The target was a STAS/SEC14 domain-containing protein from Mesorhizobium.

Target sequence: MIEMISAPQNVAAFRVTGTVTADDYDRVIPAIEAKLSDHKDIGVLTDLTDFEDMTAGALRRDLQYGLSKLGELHRFKRAAVISDKQWIKAATEMTDALFPQIEARVFPEDEKAQALKWVAGVQ

Starting antibody Fv, numbered sequentially along each chain: VH: QVQLVQSGAEVKKPGASVKVSCKASGYTFTALGVNWMRQAPGQGLEWMGWISTFFRLTTYADKFQGRVTFTLDTSISTAYMELSRLRSDDTAVYYCARGYLLLGQLFEYWGQGTLVTVSS VL: DVVMTQSPLSLPVTLGQPASISCRSSQSLVNKYIQNNVHWYLQKPGQSPQLLIYLNSNRSSGVPDRFSGSGSGTDFTLKISRVEAEDVGVYYCMQPDVDEDTFGQGTKLEIK

All structures and binding outcomes here were predicted by computer, not measured.

The first step combined heavy-chain Trp50Met and Tyr100Phe, with the starting design as the template. Trp50, in CDR-H2, lay against the target's Leu59, Arg60 and Leu63, while Tyr100, in CDR-H3, had no consistent target contact. The pair was expected to hurt binding badly and was dropped. The variant could not be placed on the target with confidence. A flexible methionine probably could not replace the broad face of the tryptophan ring, although the effects of the two substitutions were not separated.

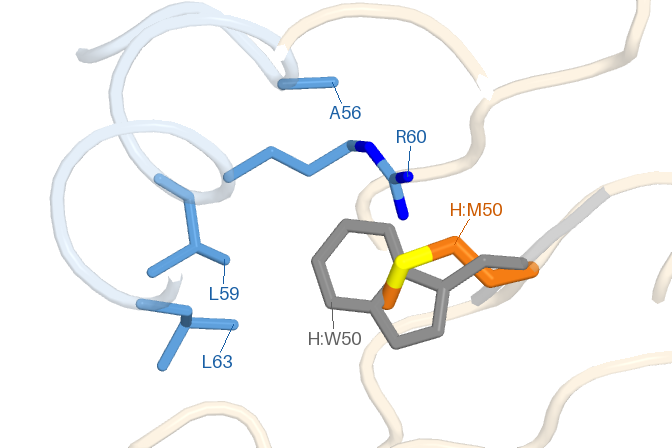
Heavy-chain Trp50Met is overlaid on the template's pose, with the old side chain in gray, the new one in orange and target Ala56, Leu59, Arg60 and Leu63 in blue. The close-ups each come from a single predicted structure, whose polar contacts are dashed; the text goes by what most predictions agree on, which may be fewer bonds.

Next came heavy-chain Leu57Val, at a CDR-H2 leucine that rested on the target's Ala56 and Leu59. This variant was expected to be a much weaker binder, so the template kept its leucine. No reliable pose emerged. Valine is also hydrophobic, but it is shorter and branches closer to the backbone, so it may have failed to reach the target helix.

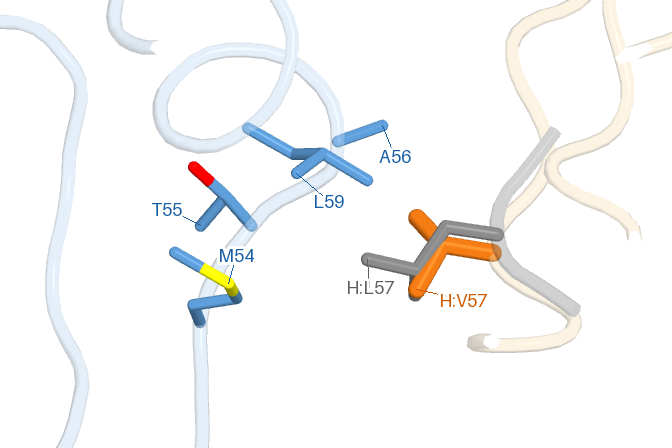
Heavy-chain Leu57Val is shown beside target Met54, Thr55, Ala56 and Leu59.

Heavy-chain Ala31Ile and Gly104Trp were then tried together. Ala31, in CDR-H1, sat against the target's Met94, and Gly104, in CDR-H3, grazed its Leu63. Together they were expected to hurt greatly, and neither was kept. With no dependable pose, the new contacts were unknown. Both substitutions added bulk where a very small residue already met the target, so crowding was a plausible cause, as was the loss of glycine's backbone freedom.

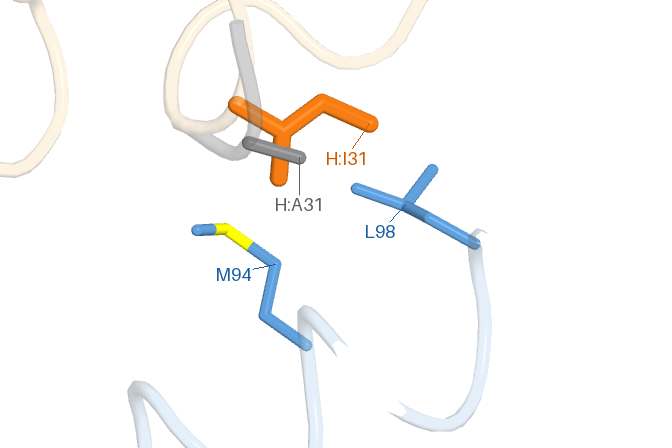
Heavy-chain Ala31Ile appears with target Met94 and Leu98.

The fourth step paired heavy-chain Phe55Leu with light-chain Tyr33Ala. Phe55, in CDR-H2, touched the target's Leu59, while Tyr33, in CDR-L1, covered its Ile29, Pro30 and Glu33. A far weaker binder was expected, and the template stood. The prediction gave no trustworthy arrangement of the complex. Removing aromatic rings from separate parts of the interface may have loosened both, but either loss could have dominated.

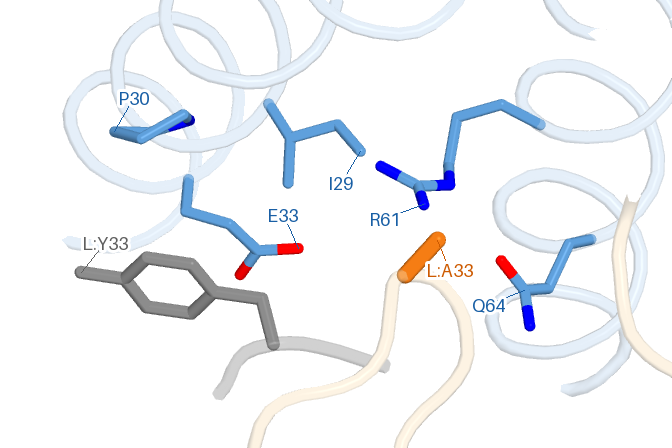
Light-chain Tyr33Ala is overlaid on the template's pose near target Ile29, Pro30, Glu33, Arg61 and Gln64.

Light-chain Gln35Asn and Glu100Asp each shortened a side chain by one carbon while preserving its functional group. Gln35, in CDR-L1, only brushed the target's Ser68, as Glu100, in CDR-L3, did its Arg60. These substitutions were expected to hurt severely and were discarded. The variant had no convincing pose, and such faint original contacts did not explain so large an effect.

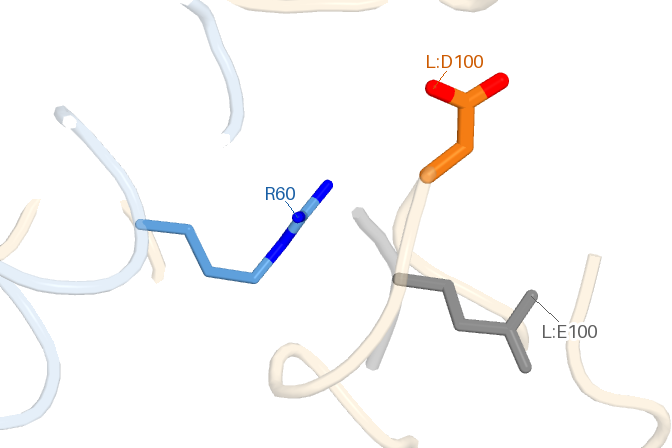
Light-chain Glu100Asp is drawn next to target Arg60.

The sixth step was light-chain Asp97Gln, at a CDR-L3 residue joined to the target's Arg60 by a backbone hydrogen bond. The result was expected to be a much weaker binder, and aspartate stayed. Its position on the target was left uncertain. Glutamine could in principle make the same backbone bond, so a likelier cause was the loss of negative charge near the target's Arg60 and Arg61, or a shift in loop shape.

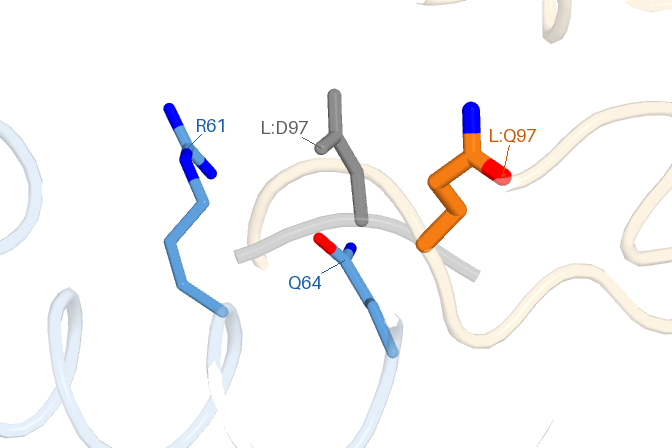
Light-chain Asp97Gln is shown with target Arg61 and Gln64.

Light-chain Tyr33Asn, made alone, replaced the ring that lay across the target's Ile29, Pro30 and Glu33. It was expected to hurt a great deal and was not carried forward. No pose was firm enough to reveal new contacts. A small polar amide probably could not cover the isoleucine and proline as a flat ring did, which suggested that losing this tyrosine had also mattered in the fourth step.

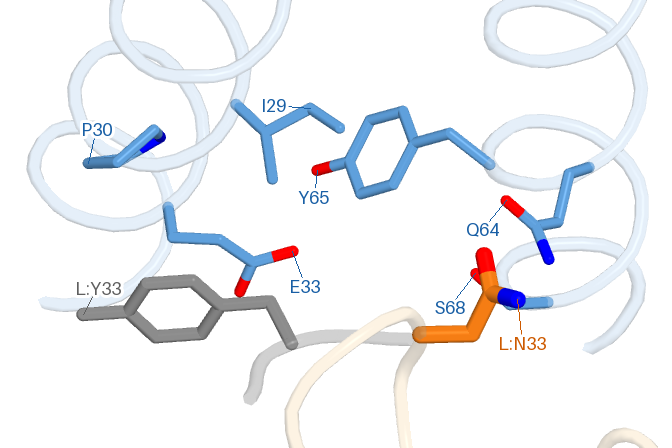
Light-chain Tyr33Asn is laid onto the template's pose among target Ile29, Pro30, Glu33, Gln64, Tyr65 and Ser68.

In CDR-L2, light-chain Leu55Ile altered a residue nestled against the target's Leu67 and Leu70. The isoleucine variant was expected to be a far weaker binder, leaving the template unchanged. It yielded no credible binding geometry. Since these side chains match in size and are similarly hydrophobic, the likely difference was shape, with isoleucine's branch near the backbone fitting the site or the loop less well.

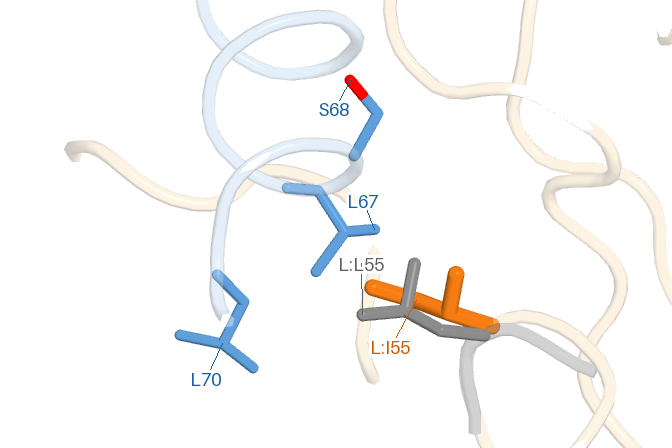
Light-chain Leu55Ile is superimposed on the template's pose beside target Leu67, Ser68 and Leu70.

The ninth step joined heavy-chain Thr30Asn to light-chain Pro96Ile. Thr30, in CDR-H1, skimmed the target's Met94, and Pro96, in CDR-L3, made a backbone hydrogen bond with its Gln64. This pair was expected to help, and the variant became the template. Asn30 had no lasting target contact, while Ile96 preserved the bond to Gln64, so the contacts did not explain the gain. Replacing proline may have let CDR-L3 settle more comfortably, but neither substitution could be credited alone.

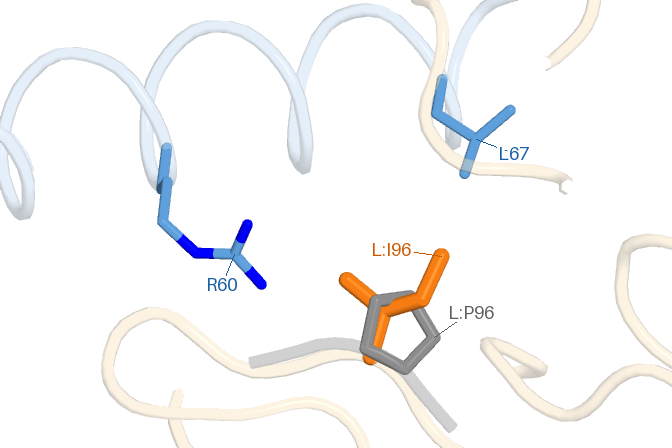
Light-chain Pro96Ile appears alongside target Arg60 and Leu67.

On this new template, light-chain Asp97His revisited the aspartate with the backbone hydrogen bond to the target's Arg60. A weaker binder was expected, so the substitution was set aside. His97 retained that bond and added a backbone bond to the target's Gln64, against which light-chain Ile96 now also packed. As with glutamine here, giving up a negative charge near the target's arginines may have been the cost, one that the extra contacts did not repay.

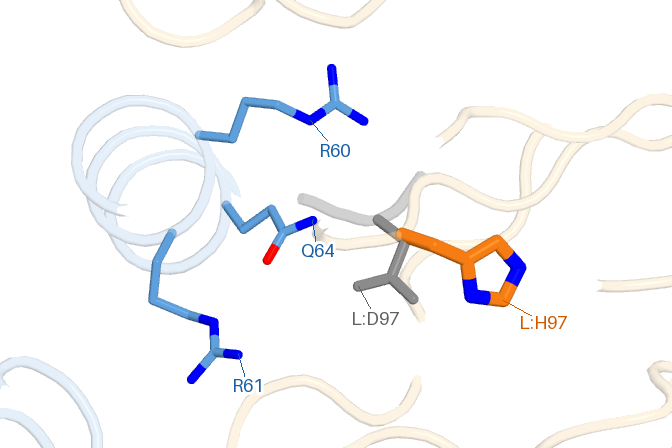
Light-chain Asp97His is drawn with target Arg60, Arg61 and Gln64.

Heavy-chain Trp50Tyr and light-chain Tyr33Phe each exchanged one aromatic residue for another. Trp50 had spanned the target's Leu59, Arg60 and Leu63, and Tyr33 its Ile29, Pro30 and Glu33. The combination was expected to hurt heavily and was rejected. Phe33 kept the same packing partners, whereas Tyr50 scarcely reached those of the tryptophan. That pointed to the smaller ring at heavy-chain position 50, in keeping with the first step, though a role for the lost light-chain hydroxyl could not be excluded.

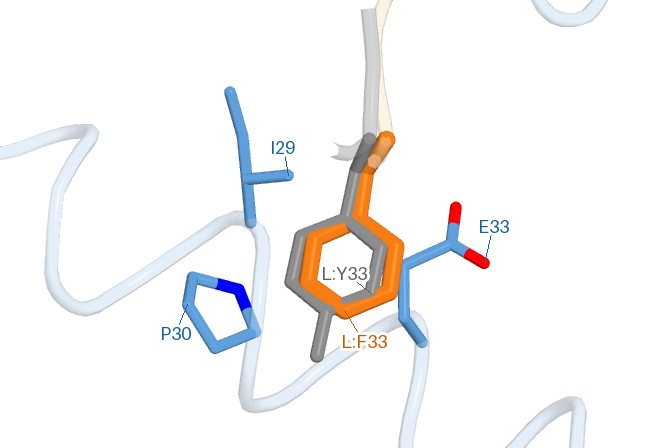
Light-chain Tyr33Phe is shown against target Ile29, Pro30 and Glu33.

Heavy-chain Thr59Ala trimmed a CDR-H2 residue that leaned on the target's Arg60. It was expected to leave binding about the same, and the template retained threonine. Ala59 made only glancing contact with the target's Ala56 and Arg60. Heavy-chain Trp50 also lost its packing on target Leu63, and heavy-chain Leu103 its packing on target Leu67. These particular contacts apparently contributed little, perhaps because other residues still held the same helix.

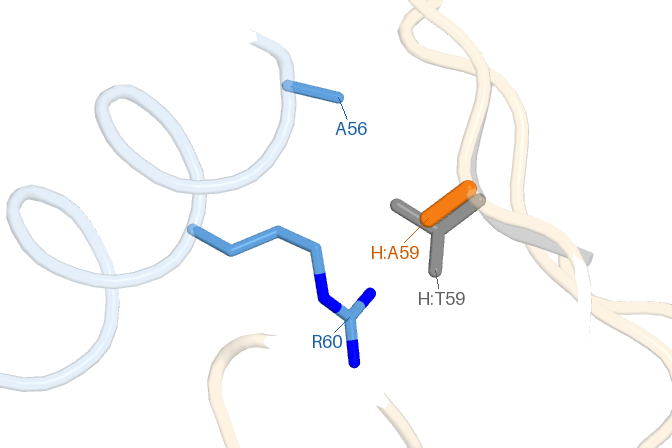
Heavy-chain Thr59Ala appears near target Ala56 and Arg60.

The thirteenth step, heavy-chain Gln105Leu, changed a CDR-H3 residue lying against the target's Leu63. The variant was expected to be a stronger binder and took over as the template. Leu105 packed against the target's Arg60 and Gln64 as well as Leu63. Elsewhere, heavy-chain Leu32 gained contact with target Leu63, heavy-chain Leu101 with target Phe99, and light-chain Tyr54 with target Leu70. Meanwhile, heavy-chain Thr59 stopped packing on target Arg60, and heavy-chain Leu103 on target Gly66 and Leu67. Leucine probably suited a surface formed by Leu63 and the carbon stems of its polar neighbours, where burying an amide would be costly. The wider repacking may also have contributed.

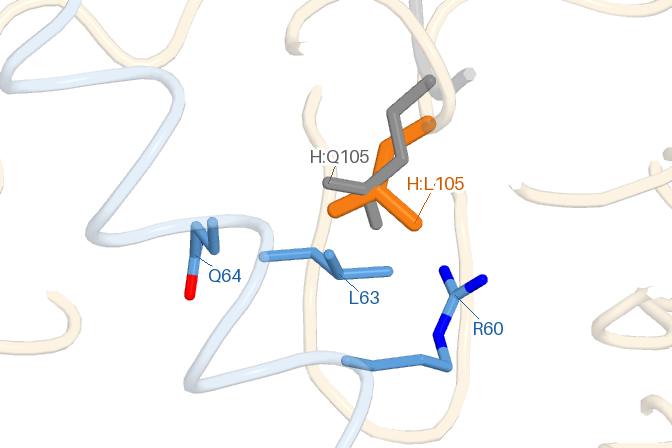
Heavy-chain Gln105Leu is displayed with target Arg60, Leu63 and Gln64.

Heavy-chain Phe55Leu was then combined with light-chain Asn31Arg. In this template, Phe55 pressed on the target's Leu59 and Trp87, while Asn31, in CDR-L1, lightly touched its Tyr25, Asp26 and Ile29. The pair was expected to hurt sharply, and the template was retained. Heavy-chain Leu55 held Trp87 but lost Leu59, and light-chain Arg31 lay against the target's Arg61, bringing positive charges together. The heavy-chain leucines also shifted: Leu102 gained target Leu67 and Leu103 gained target Leu63 and Phe99, while Leu32 lost target Leu63 and Leu101 lost target Leu98 and Phe99. Charge repulsion and reduced aromatic packing were both plausible causes.

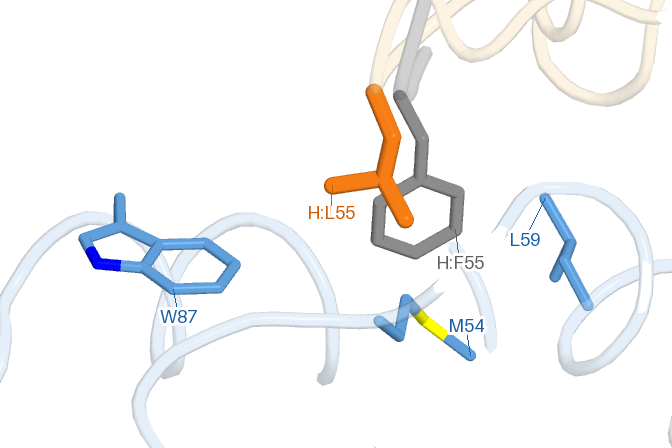
Heavy-chain Phe55Leu is shown beside target Met54, Leu59 and Trp87.

The best design overall came from the thirteenth step and carried heavy-chain Thr30Asn and Gln105Leu with light-chain Pro96Ile. It was expected to be a much stronger binder than the starting antibody, and its interface was predicted with confidence.

Final sequence: VH: QVQLVQSGAEVKKPGASVKVSCKASGYTFNALGVNWMRQAPGQGLEWMGWISTFFRLTTYADKFQGRVTFTLDTSISTAYMELSRLRSDDTAVYYCARGYLLLGLLFEYWGQGTLVTVSS VL: DVVMTQSPLSLPVTLGQPASISCRSSQSLVNKYIQNNVHWYLQKPGQSPQLLIYLNSNRSSGVPDRFSGSGSGTDFTLKISRVEAEDVGVYYCMQIDVDEDTFGQGTKLEIK

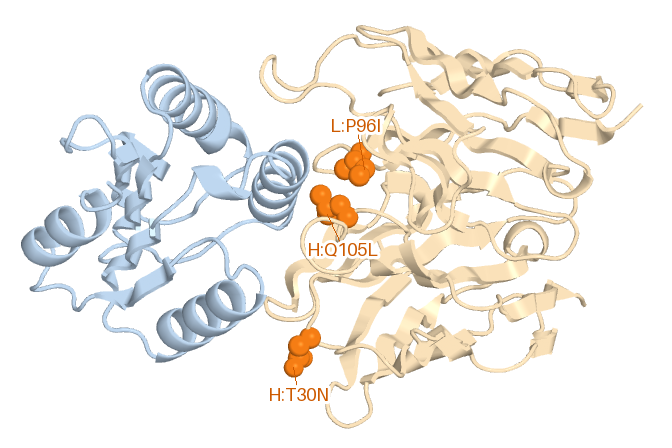
The whole final complex is shown with the target in pale blue, the antibody in pale orange and the side chains that differ from the start as orange spheres.

The predictions favored broad hydrophobic coverage of the target helix bearing Leu59, Leu63 and Leu67. On the heavy chain, that meant large aromatic residues at Trp50 and probably Phe55, and leucines at positions 57 and 105, with Leu101 and Leu102 reaching over to target Phe99. On the light chain, it meant leucine at position 55 and an aromatic ring at position 33 over target Ile29 and Pro30. Isoleucine at light-chain position 96 was favored too, though tested only together with heavy-chain Asn30.

Around the target's arginines, the predictions favored an acidic CDR-L3: in the final model, light-chain Asp97 formed a salt bridge with target Arg61, and light-chain Asp101 with target Arg60. Heavy-chain position 59 tolerated alanine, but the predictions argued against shrinking or rebranching the main packing residues and against neutralizing light-chain Asp97. Less certainly, since the evidence came from pairs, they disfavored bulk at heavy-chain positions 31 and 104, shorter side chains at light-chain positions 35 and 100, and a positive charge beside the target's Arg61.